The target is an acetyltransferase (GNAT) family protein from Rhodobacterales.

Target sequence: MSRLLTAILKAKNSPRPSAPEDVLARYIEDPDRIACTLAEAGGEVIGFQSLKRARAGNPYGVTPGWGIIGTYVDANHNGRGIGRRLFDVSHRAAIEAGLPAIDASIGHANTGGQAYYEAMGFRNYGETPSAVMKKFTLS

Starting nanobody (VHH), numbered sequentially along the chain: QLQLVESGGGLVQAGGSLRLSCTASGSTNDSGWFRQGPGKEREFVASIYIGNGETYYVDSVKGRFTISRDNAKNTLYLQMNSLKSEDTAVYYCAAGTIYGGKRKFHWGKGTRVTVSS

Co-folded model of the target and the binder:
């Protein structure tokens, strides 16, 4: 788990690197978390998907009560169906949590991420200057 | 109610530079630039988040364009270097706000950039 997150943070060349325990707290210990699903190959974490519930007044502008989803897959492992396997788990968790919909916000230039969410069944419902907004409707 | 005023467009030779500005009448959550070339659909150019300052660019402008923001002036900039004829377009400032928990998207009227060969 923390290896993938640490590798992502190190690759950003950031002047403010996060300690491993701070990374864990941000993703795993979020009080609004519904699921944080990992993908592993050969004992190494190669991707993860985070699903959490949007609270009233959340900084993303997502409708309260919807899910907020984020997906990270190691570039060296693209094309192995990892993203679909991750979403199978997150989809079940969303159903169990009774979510009416899930928001995905994807950068305009991130054509791969946009295509991924379309393949999972998300559809455009808006945009911001920074992102295309897609939703997956459950009920 | 949010007003966005672009400026800095004009005619420039290929290889030249221009700096676009966009002043907002109030606070924004994120902002960016889009463009529409002759006979083309509007496309994303660049964006910046106010909070963390993260920037994003379409591949065709990476390394040539730089988006930046002066938060004290509510002003967004686009520095365009090494301009090419394919950069000819009307450039639109865009801003996002969150009001009452809802996202709102605002557009400027645009500023024209023409790159001559």
């Amino acid at each position: 788990m923390s290896r993938l997150l640490t590798a992502i943070l190190k690759a950003k060349n950031s002047p403010r690197p996060s300690a491993p325990e701070d990374v864990l707290a941000r993703y795993i210990e979020d009080p609004d978390r519904i699921a944080c699903t990992l993908a592993e190959a050969g004992g190494e974490v190669i991707g993860f998907q985070s699903l959490k519930r949007a609270r009233a007044g959340n900084p993303y502008g997502v409708t309260p009560g919807w899910g907020i989803i984020g997906t990270y897959v190691d570039a060296n492992h693209n094309g192995r169906g990892i993203g679909r396997r991750l979403f199978d788990v997150s989809h079940r968790a969303a159903i169990e949590a009774g979510l009416p919909a899930i928001d995905a916000s994807i950068g305009h230039a991130n054509t791969g991420g946009q295509a991924y969410y379309e393949a999972m069944g998300f559809r455009n419902y808006g945009e911001t200057p920074s992102a295309v907004m897609k939703k997956f409707t459950l009920s | 109610q949010l007003q966005l005023v672009e400026s800095g467009g004009g005619l420039v030779q290929a290889g030249g530079s221009l700096r676009l500005s966009c002043t907002a009448s109030g606070s924004t959550n994120d902002s960016g630039w889009f463009r529409q070339g002759p006979g083309k659909e509007r496309e994303f150019v660049a964006s910046i988040y106010i909070g963390n300052g993260e920037t994003y660019y379409v591949d065709s402008v990476k390394g040539r364009f730089t988006i930046s923001r002066d938060n004290a002036k509510n002003t967004l900039y686009l520095q365009m270097n090494s301009l090419k004829s394919e950069d000819t377009a009307v450039y639109y400032c865009a801003a996002g706000t969150i009001y009452g928990g809802k996202r709102k998207f605002h557009w400027g009227k645009g500023t024209r950039v023409t790159v001559s060969s």

All structures and changes in binding described here are computed predictions rather than measurements.

The first variant is Ile98Glu, in the binder's third complementarity-determining region (CDR3), where the isoleucine rests against Gly61 in a target loop. It scores below the starting design, which remains the baseline. No reliable binding geometry is predicted with glutamate. A glycine offers only backbone to pack against, so the change probably trades a useful nonpolar contact for a charge with no partner.

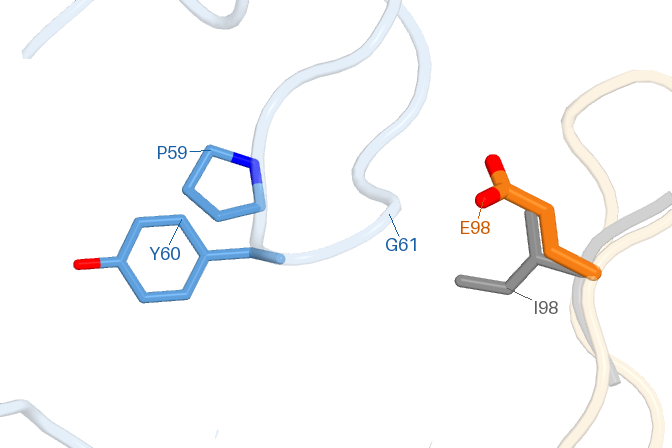
Ile98Glu beside target Pro59, Tyr60 and Gly61, with the old side chain in gray, the new one in orange and target residues in blue. In every panel, a dashed line is a polar contact in that particular model; the text follows the consensus of the predictions, so the two can differ.

Ala94Ile enlarges a binder residue at the base of CDR3 that lies against target Pro129. The variant is inferior by the score, and its placement on the target is uncertain. The likely reason is steric: a space that suits a single methyl group may not hold a branched side chain without pushing the proline away.

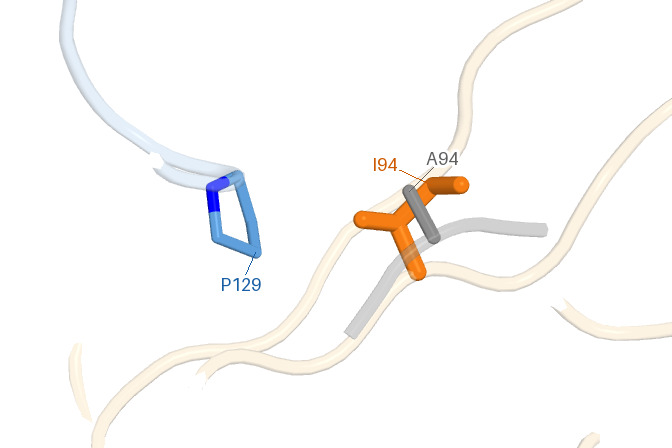
Ala94Ile next to target Pro129.

Arg103Thr replaces a CDR3 arginine that forms a salt bridge with target Asp103, hydrogen-bonds to target Tyr125 and the backbone of Tyr60, and leans on Gly61 and Met133. This variant scores below the baseline and yields no dependable complex. Threonine is short and neutral, so it presumably can neither pair with the aspartate nor span the distance between the target's loop and strands.

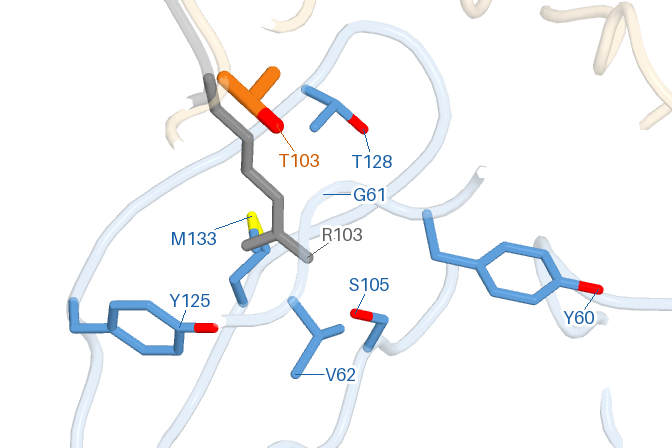
Arg103Thr among target Tyr60, Gly61, Tyr125, Met133 and nearby residues.

Lys104Gly removes the side chain of the next binder residue, which has no persistent contact with the target. The variant scores above the starting design and becomes the baseline. Glycine makes no lasting contact either, so the contacts do not explain the gain. One possibility is that its greater backbone freedom helps CDR3 position the interface residues on either side.

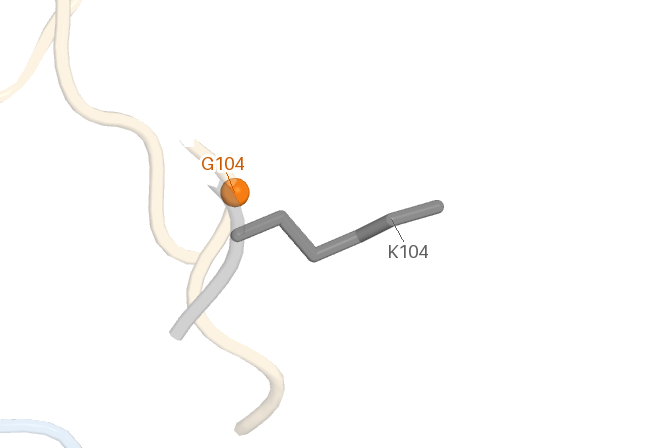
Lys104Gly, with no target residue close enough to be drawn.

With Gly104 in place, Phe105Trp alters a CDR3 residue that lies across target Glu127, Thr128 and Pro129, where a strand gives way to a loop. The variant scores far below the baseline. The prediction does not settle on a bound arrangement. Both side chains are aromatic, which suggests that the larger, rigid indole is a poor fit for the space along this stretch.

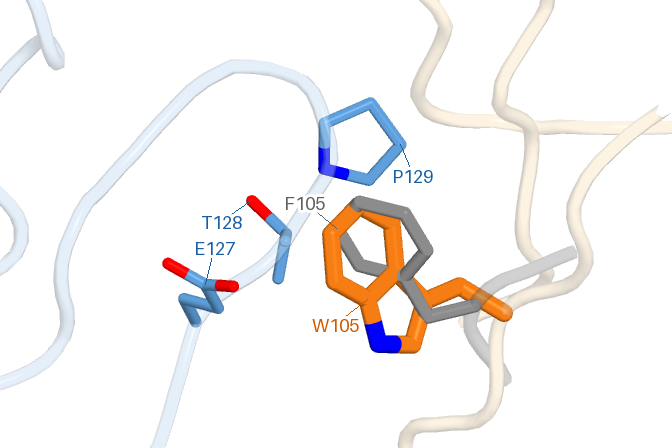
Phe105Trp against target Glu127, Thr128 and Pro129.

Arg103Phe puts an aromatic ring in place of the binder arginine, which in the current baseline hydrogen-bonds to the backbone of target Tyr60 and contacts Gly61 and Met133. By the score it is far inferior, and no trustworthy interface emerges. Phenylalanine could in principle pack against a methionine, but it has no charge and its side chain cannot donate a hydrogen bond. Bulk alone seems insufficient here.

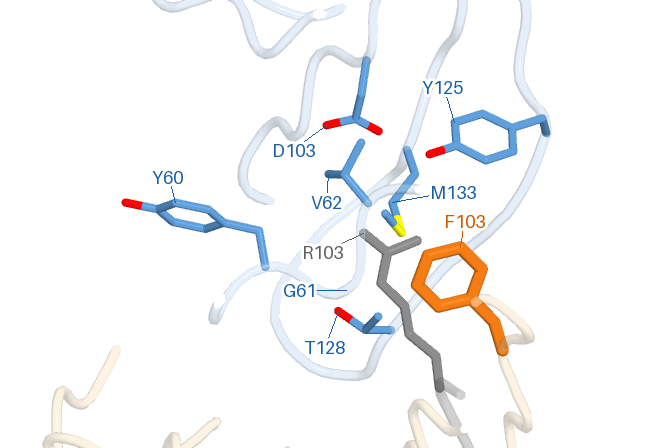
Arg103Phe with target residues including Tyr60, Gly61, Asp103, Tyr125 and Met133.

Ser31Thr + Arg103Lys combines two conservative changes. Binder Ser31, at the end of CDR1, only grazes target Pro129, while the arginine engages target Tyr60, Gly61 and Met133. The pair scores far below the baseline and cannot be placed on the target with confidence. Threonine adds a branch near the backbone, and lysine keeps the charge but loses the guanidinium group. This variant alone cannot apportion the loss between them.

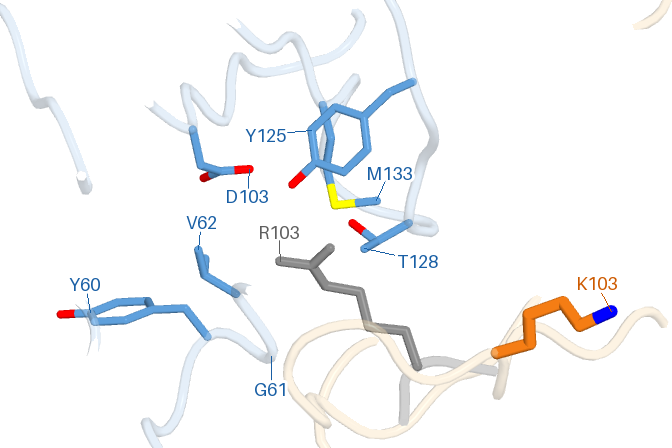
The Arg103Lys change, with the variant laid onto the earlier design's pose, near target Tyr60, Gly61, Asp103, Tyr125 and Met133.

Ala95Phe + Gly96Trp places aromatic side chains at adjacent CDR3 positions, each of which makes only glancing contact with target Pro129. The variant is far inferior by the score, and its binding mode is unresolved. Light contact need not mean that there is a cavity to fill. Either ring, or both, may crowd the target loop or distort CDR3 itself.

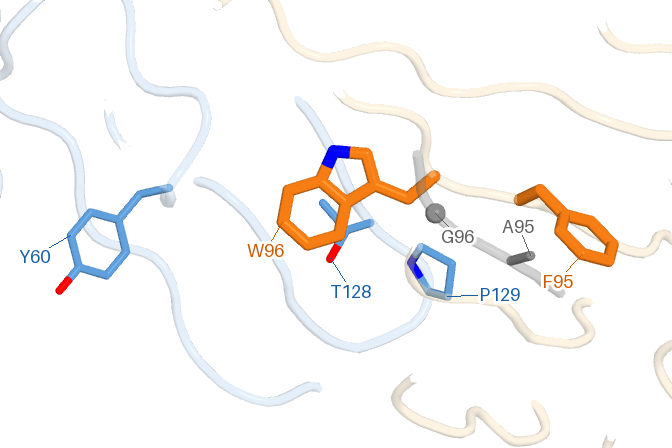
Ala95Phe + Gly96Trp near target Tyr60, Thr128 and Pro129.

Asp30Met changes a CDR1 residue that hydrogen-bonds to target Thr128 and Ser130, including the serine's backbone, and sits against Pro129. It scores far below the baseline, with no credible docked structure. A carboxylate is well suited to accepting hydrogen bonds from hydroxyl and backbone amide groups. Methionine is a poor substitute in that role, so the binder probably loses a polar anchor on this loop.

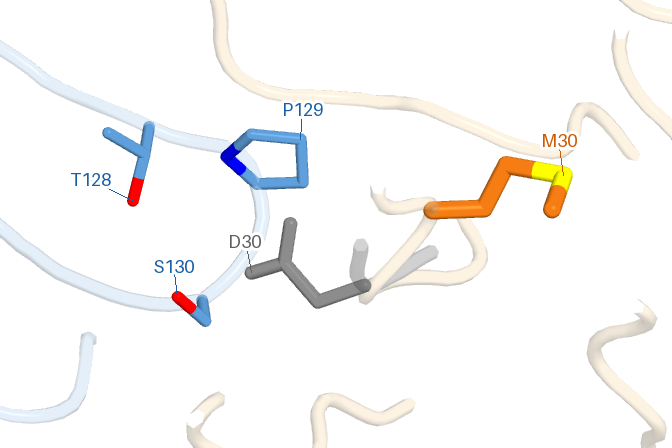
Asp30Met facing target Thr128, Pro129 and Ser130.

Gly96Ala adds a single methyl group where the binder just brushes target Pro129. The variant scores far below the baseline, and the predicted complex is too uncertain for contacts to be assigned. So large an effect from so small a change suggests that space is very tight, or that CDR3 relies on a backbone conformation most accessible to glycine.

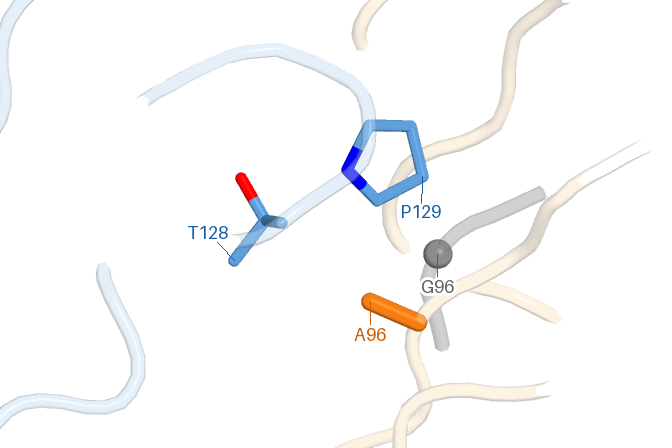
Gly96Ala beside target Thr128 and Pro129.

Arg103Lys now appears alone, at the binder position that reaches the backbone of target Tyr60 and rests on Gly61 and Met133. It is far inferior by the score and gives no reliable complex. The lysine is therefore enough to account for the loss seen when it accompanies Ser31Thr. Taken with the threonine and phenylalanine variants, this implies that the site favors arginine's reach and flat, hydrogen-bonding guanidinium group, beyond its positive charge.

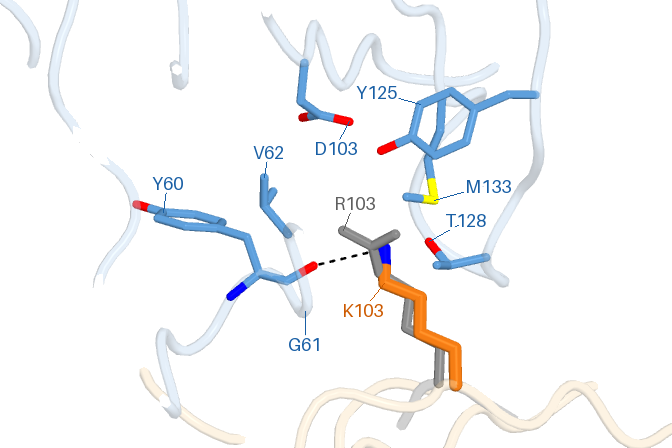
Arg103Lys amid target Tyr60, Gly61, Asp103, Tyr125 and Met133.

Phe105Arg introduces a charge where the binder's phenyl ring covers target Glu127, Thr128 and Pro129. The result scores far below the baseline, and no well-defined interface is predicted. Although Glu127 might seem to invite a salt bridge, the position more probably serves for nonpolar packing, in which a partly buried charge would be costly.

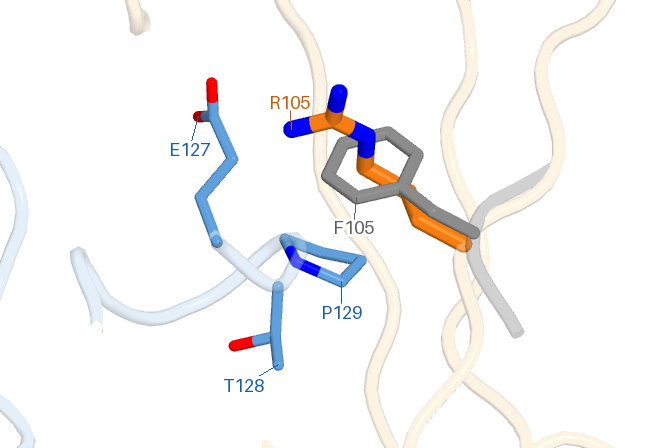
Phe105Arg alongside target Glu127, Thr128 and Pro129.

Gly96Glu gives an acidic side chain to the binder glycine that skims target Pro129. This variant is far inferior by the score and has no dependable placement. Whatever limit of space or backbone shape disfavors alanine probably applies to glutamate too, with the possible added cost of stripping water from a carboxylate.

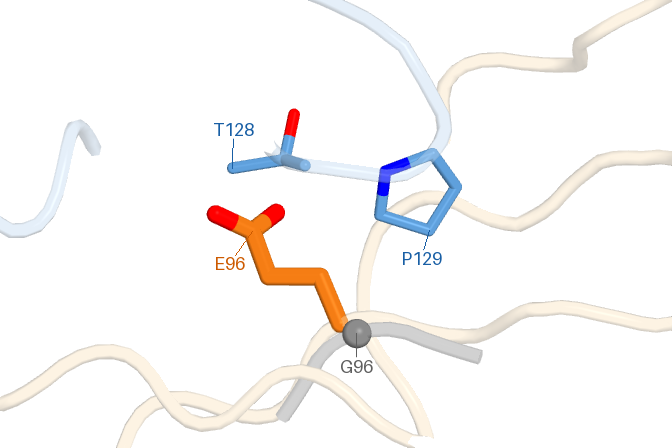
Gly96Glu near target Thr128 and Pro129.

Gly32Arg changes another binder glycine, just after CDR1, that has only marginal contact with target Pro129. It scores far below the baseline, leaving the bound orientation in doubt. The absence of a side chain here plausibly leaves room for the target loop, and a long, charged residue would occupy that room.

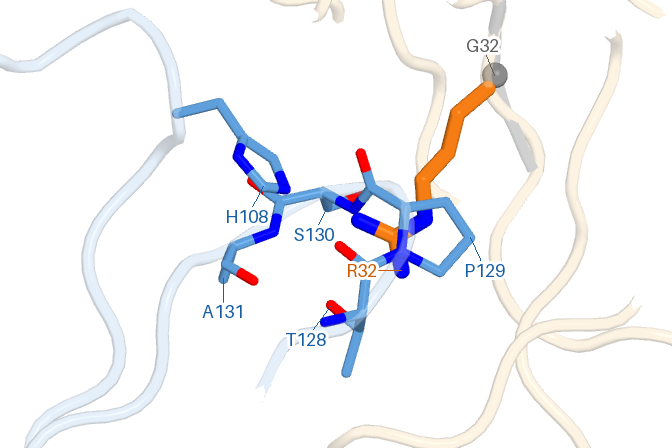
Gly32Arg laid onto the earlier design's pose, with target His108, Thr128, Pro129, Ser130 and Ala131.

Phe105Met exchanges the binder ring lying on target Glu127, Thr128 and Pro129 for an unbranched, sulfur-containing side chain. The variant is superior by the score, and Met105 joins Gly104 in the baseline. Methionine packs against the same target residues. Elsewhere, binder Arg103 gains a hydrogen bond to target Ser105, while binder Asp30 loses its bond to target Thr128. A flexible nonpolar chain may follow this surface more closely than phenylalanine, without the bulk of tryptophan or the charge of arginine.

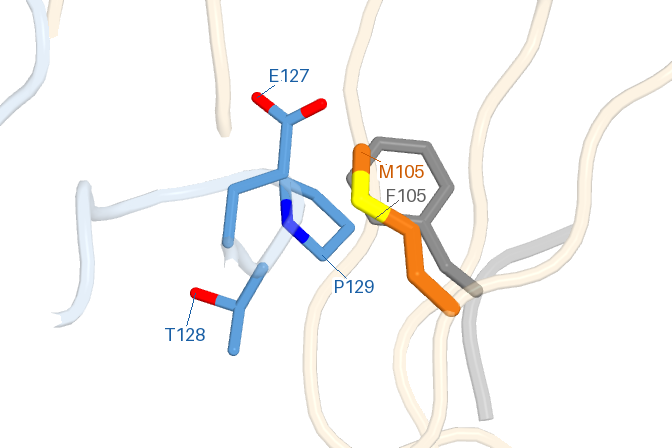
Phe105Met against target Glu127, Thr128 and Pro129.

Gly96Ala + Met105Leu alters both the binder glycine at the edge of target Pro129 and the methionine that covers target Glu127 through Pro129. The pair scores far below the baseline. Leu105 keeps the methionine's partners, and Ala96 now touches target Thr128. Binder Asp30 regains its hydrogen bond to Thr128 and packs against Ser130, and binder Tyr49 trades its contact with Ser130 for a hydrogen bond to the backbone of target Pro59. Binder Ala94 loses contact with Pro129, and binder Arg103 loses its bond to target Ser105. These shifts suggest that the binder sits differently, and they show that added contacts need not improve a design. Ala96 is the natural suspect, given its earlier result alone, but leucine is not tested separately.

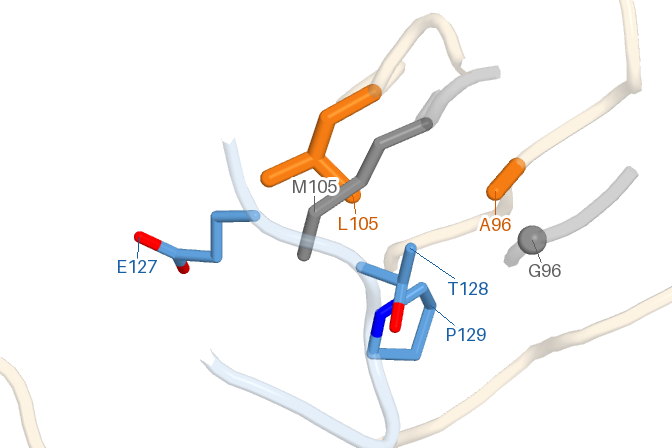
Gly96Ala + Met105Leu with target Glu127, Thr128 and Pro129.

In Ser31Met + Ile50Val, the binder's serine lightly touches target Pro129, and its isoleucine, in CDR2, has no sustained target contact. The variant scores above the baseline, and both changes are carried forward. Met31 still only grazes the proline and Val50 makes no steady contact, so the interface offers no direct explanation. Altered packing within the nanobody is possible, but neither change can be credited individually.

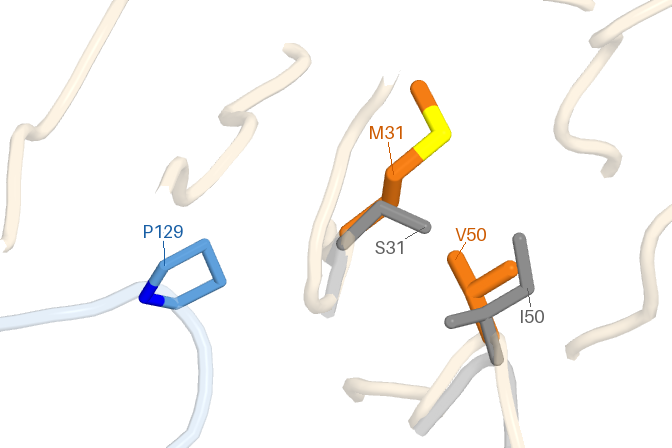
Ser31Met + Ile50Val shown with target Pro129.

Gly32Pro replaces the binder glycine next to Met31, which remains in slight contact with target Pro129. The variant is far inferior by the score, so the baseline is unchanged. No convincing complex is predicted. Proline restricts the backbone and removes an amide hydrogen, and like arginine at this position it may take up space that the target loop needs.

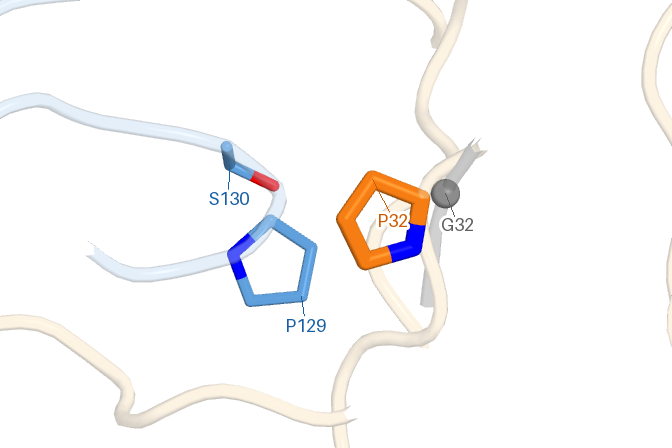
Gly32Pro laid onto the earlier design's pose, beside target Pro129 and Ser130.

The best design of the series carries Ser31Met + Ile50Val + Lys104Gly + Phe105Met. It scores far above the starting design, and its interface is predicted with confidence.

Final sequence: QLQLVESGGGLVQAGGSLRLSCTASGSTNDMGWFRQGPGKEREFVASIYVGNGETYYVDSVKGRFTISRDNAKNTLYLQMNSLKSEDTAVYYCAAGTIYGGKRGMHWGKGTRVTVSS

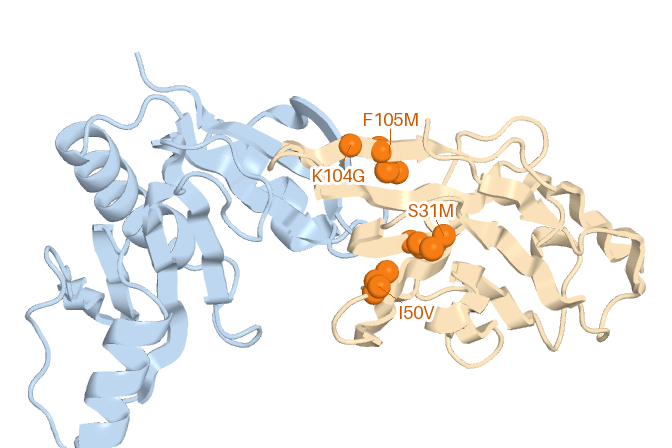
The whole final complex, with the target in pale blue, the binder in pale orange and the side chains that differ from the start as orange spheres.

The predictions favor a binder that fits closely around target Pro129 and hydrogen-bonds to the neighboring Ser130. In the final model, binder Asp30 rests on the proline and bonds to both the side chain and the backbone of the serine, a role suited to a short hydrogen-bond acceptor. Binder Ser47 also hydrogen-bonds to Ser130, and Tyr49 packs against it. Binder Ala94 supplies a small nonpolar contact with Pro129, while position 105 covers target Glu127 through Pro129 and does best with flexible, uncharged methionine. Binder Phe34 lies against target His108 and Pro129, and Phe44 against His108 and Ala109. Positions 34, 44, 47 and 49 are never varied, so the case for their side chains rests on modelled contacts alone.

Around the target's Gly61 loop and the nearby strands, the predictions favor nonpolar isoleucine over glutamate at binder position 98, and arginine over every alternative tried at 103. In the final model that arginine forms a salt bridge with target Asp103, hydrogen-bonds to Tyr125 and the backbone of Gly61, and packs against Gly61 and Met133.

Predicted binding suffers when binder Arg103 is replaced, even by lysine, when Asp30 becomes methionine, when Gly32, Ala94 or Gly96 is enlarged, and when position 105 carries tryptophan or arginine. The favored design keeps those polar anchors and small residues, and pairs Met105 with changes at positions that have little or no target contact: glycine at 104, and methionine at 31 together with valine at 50.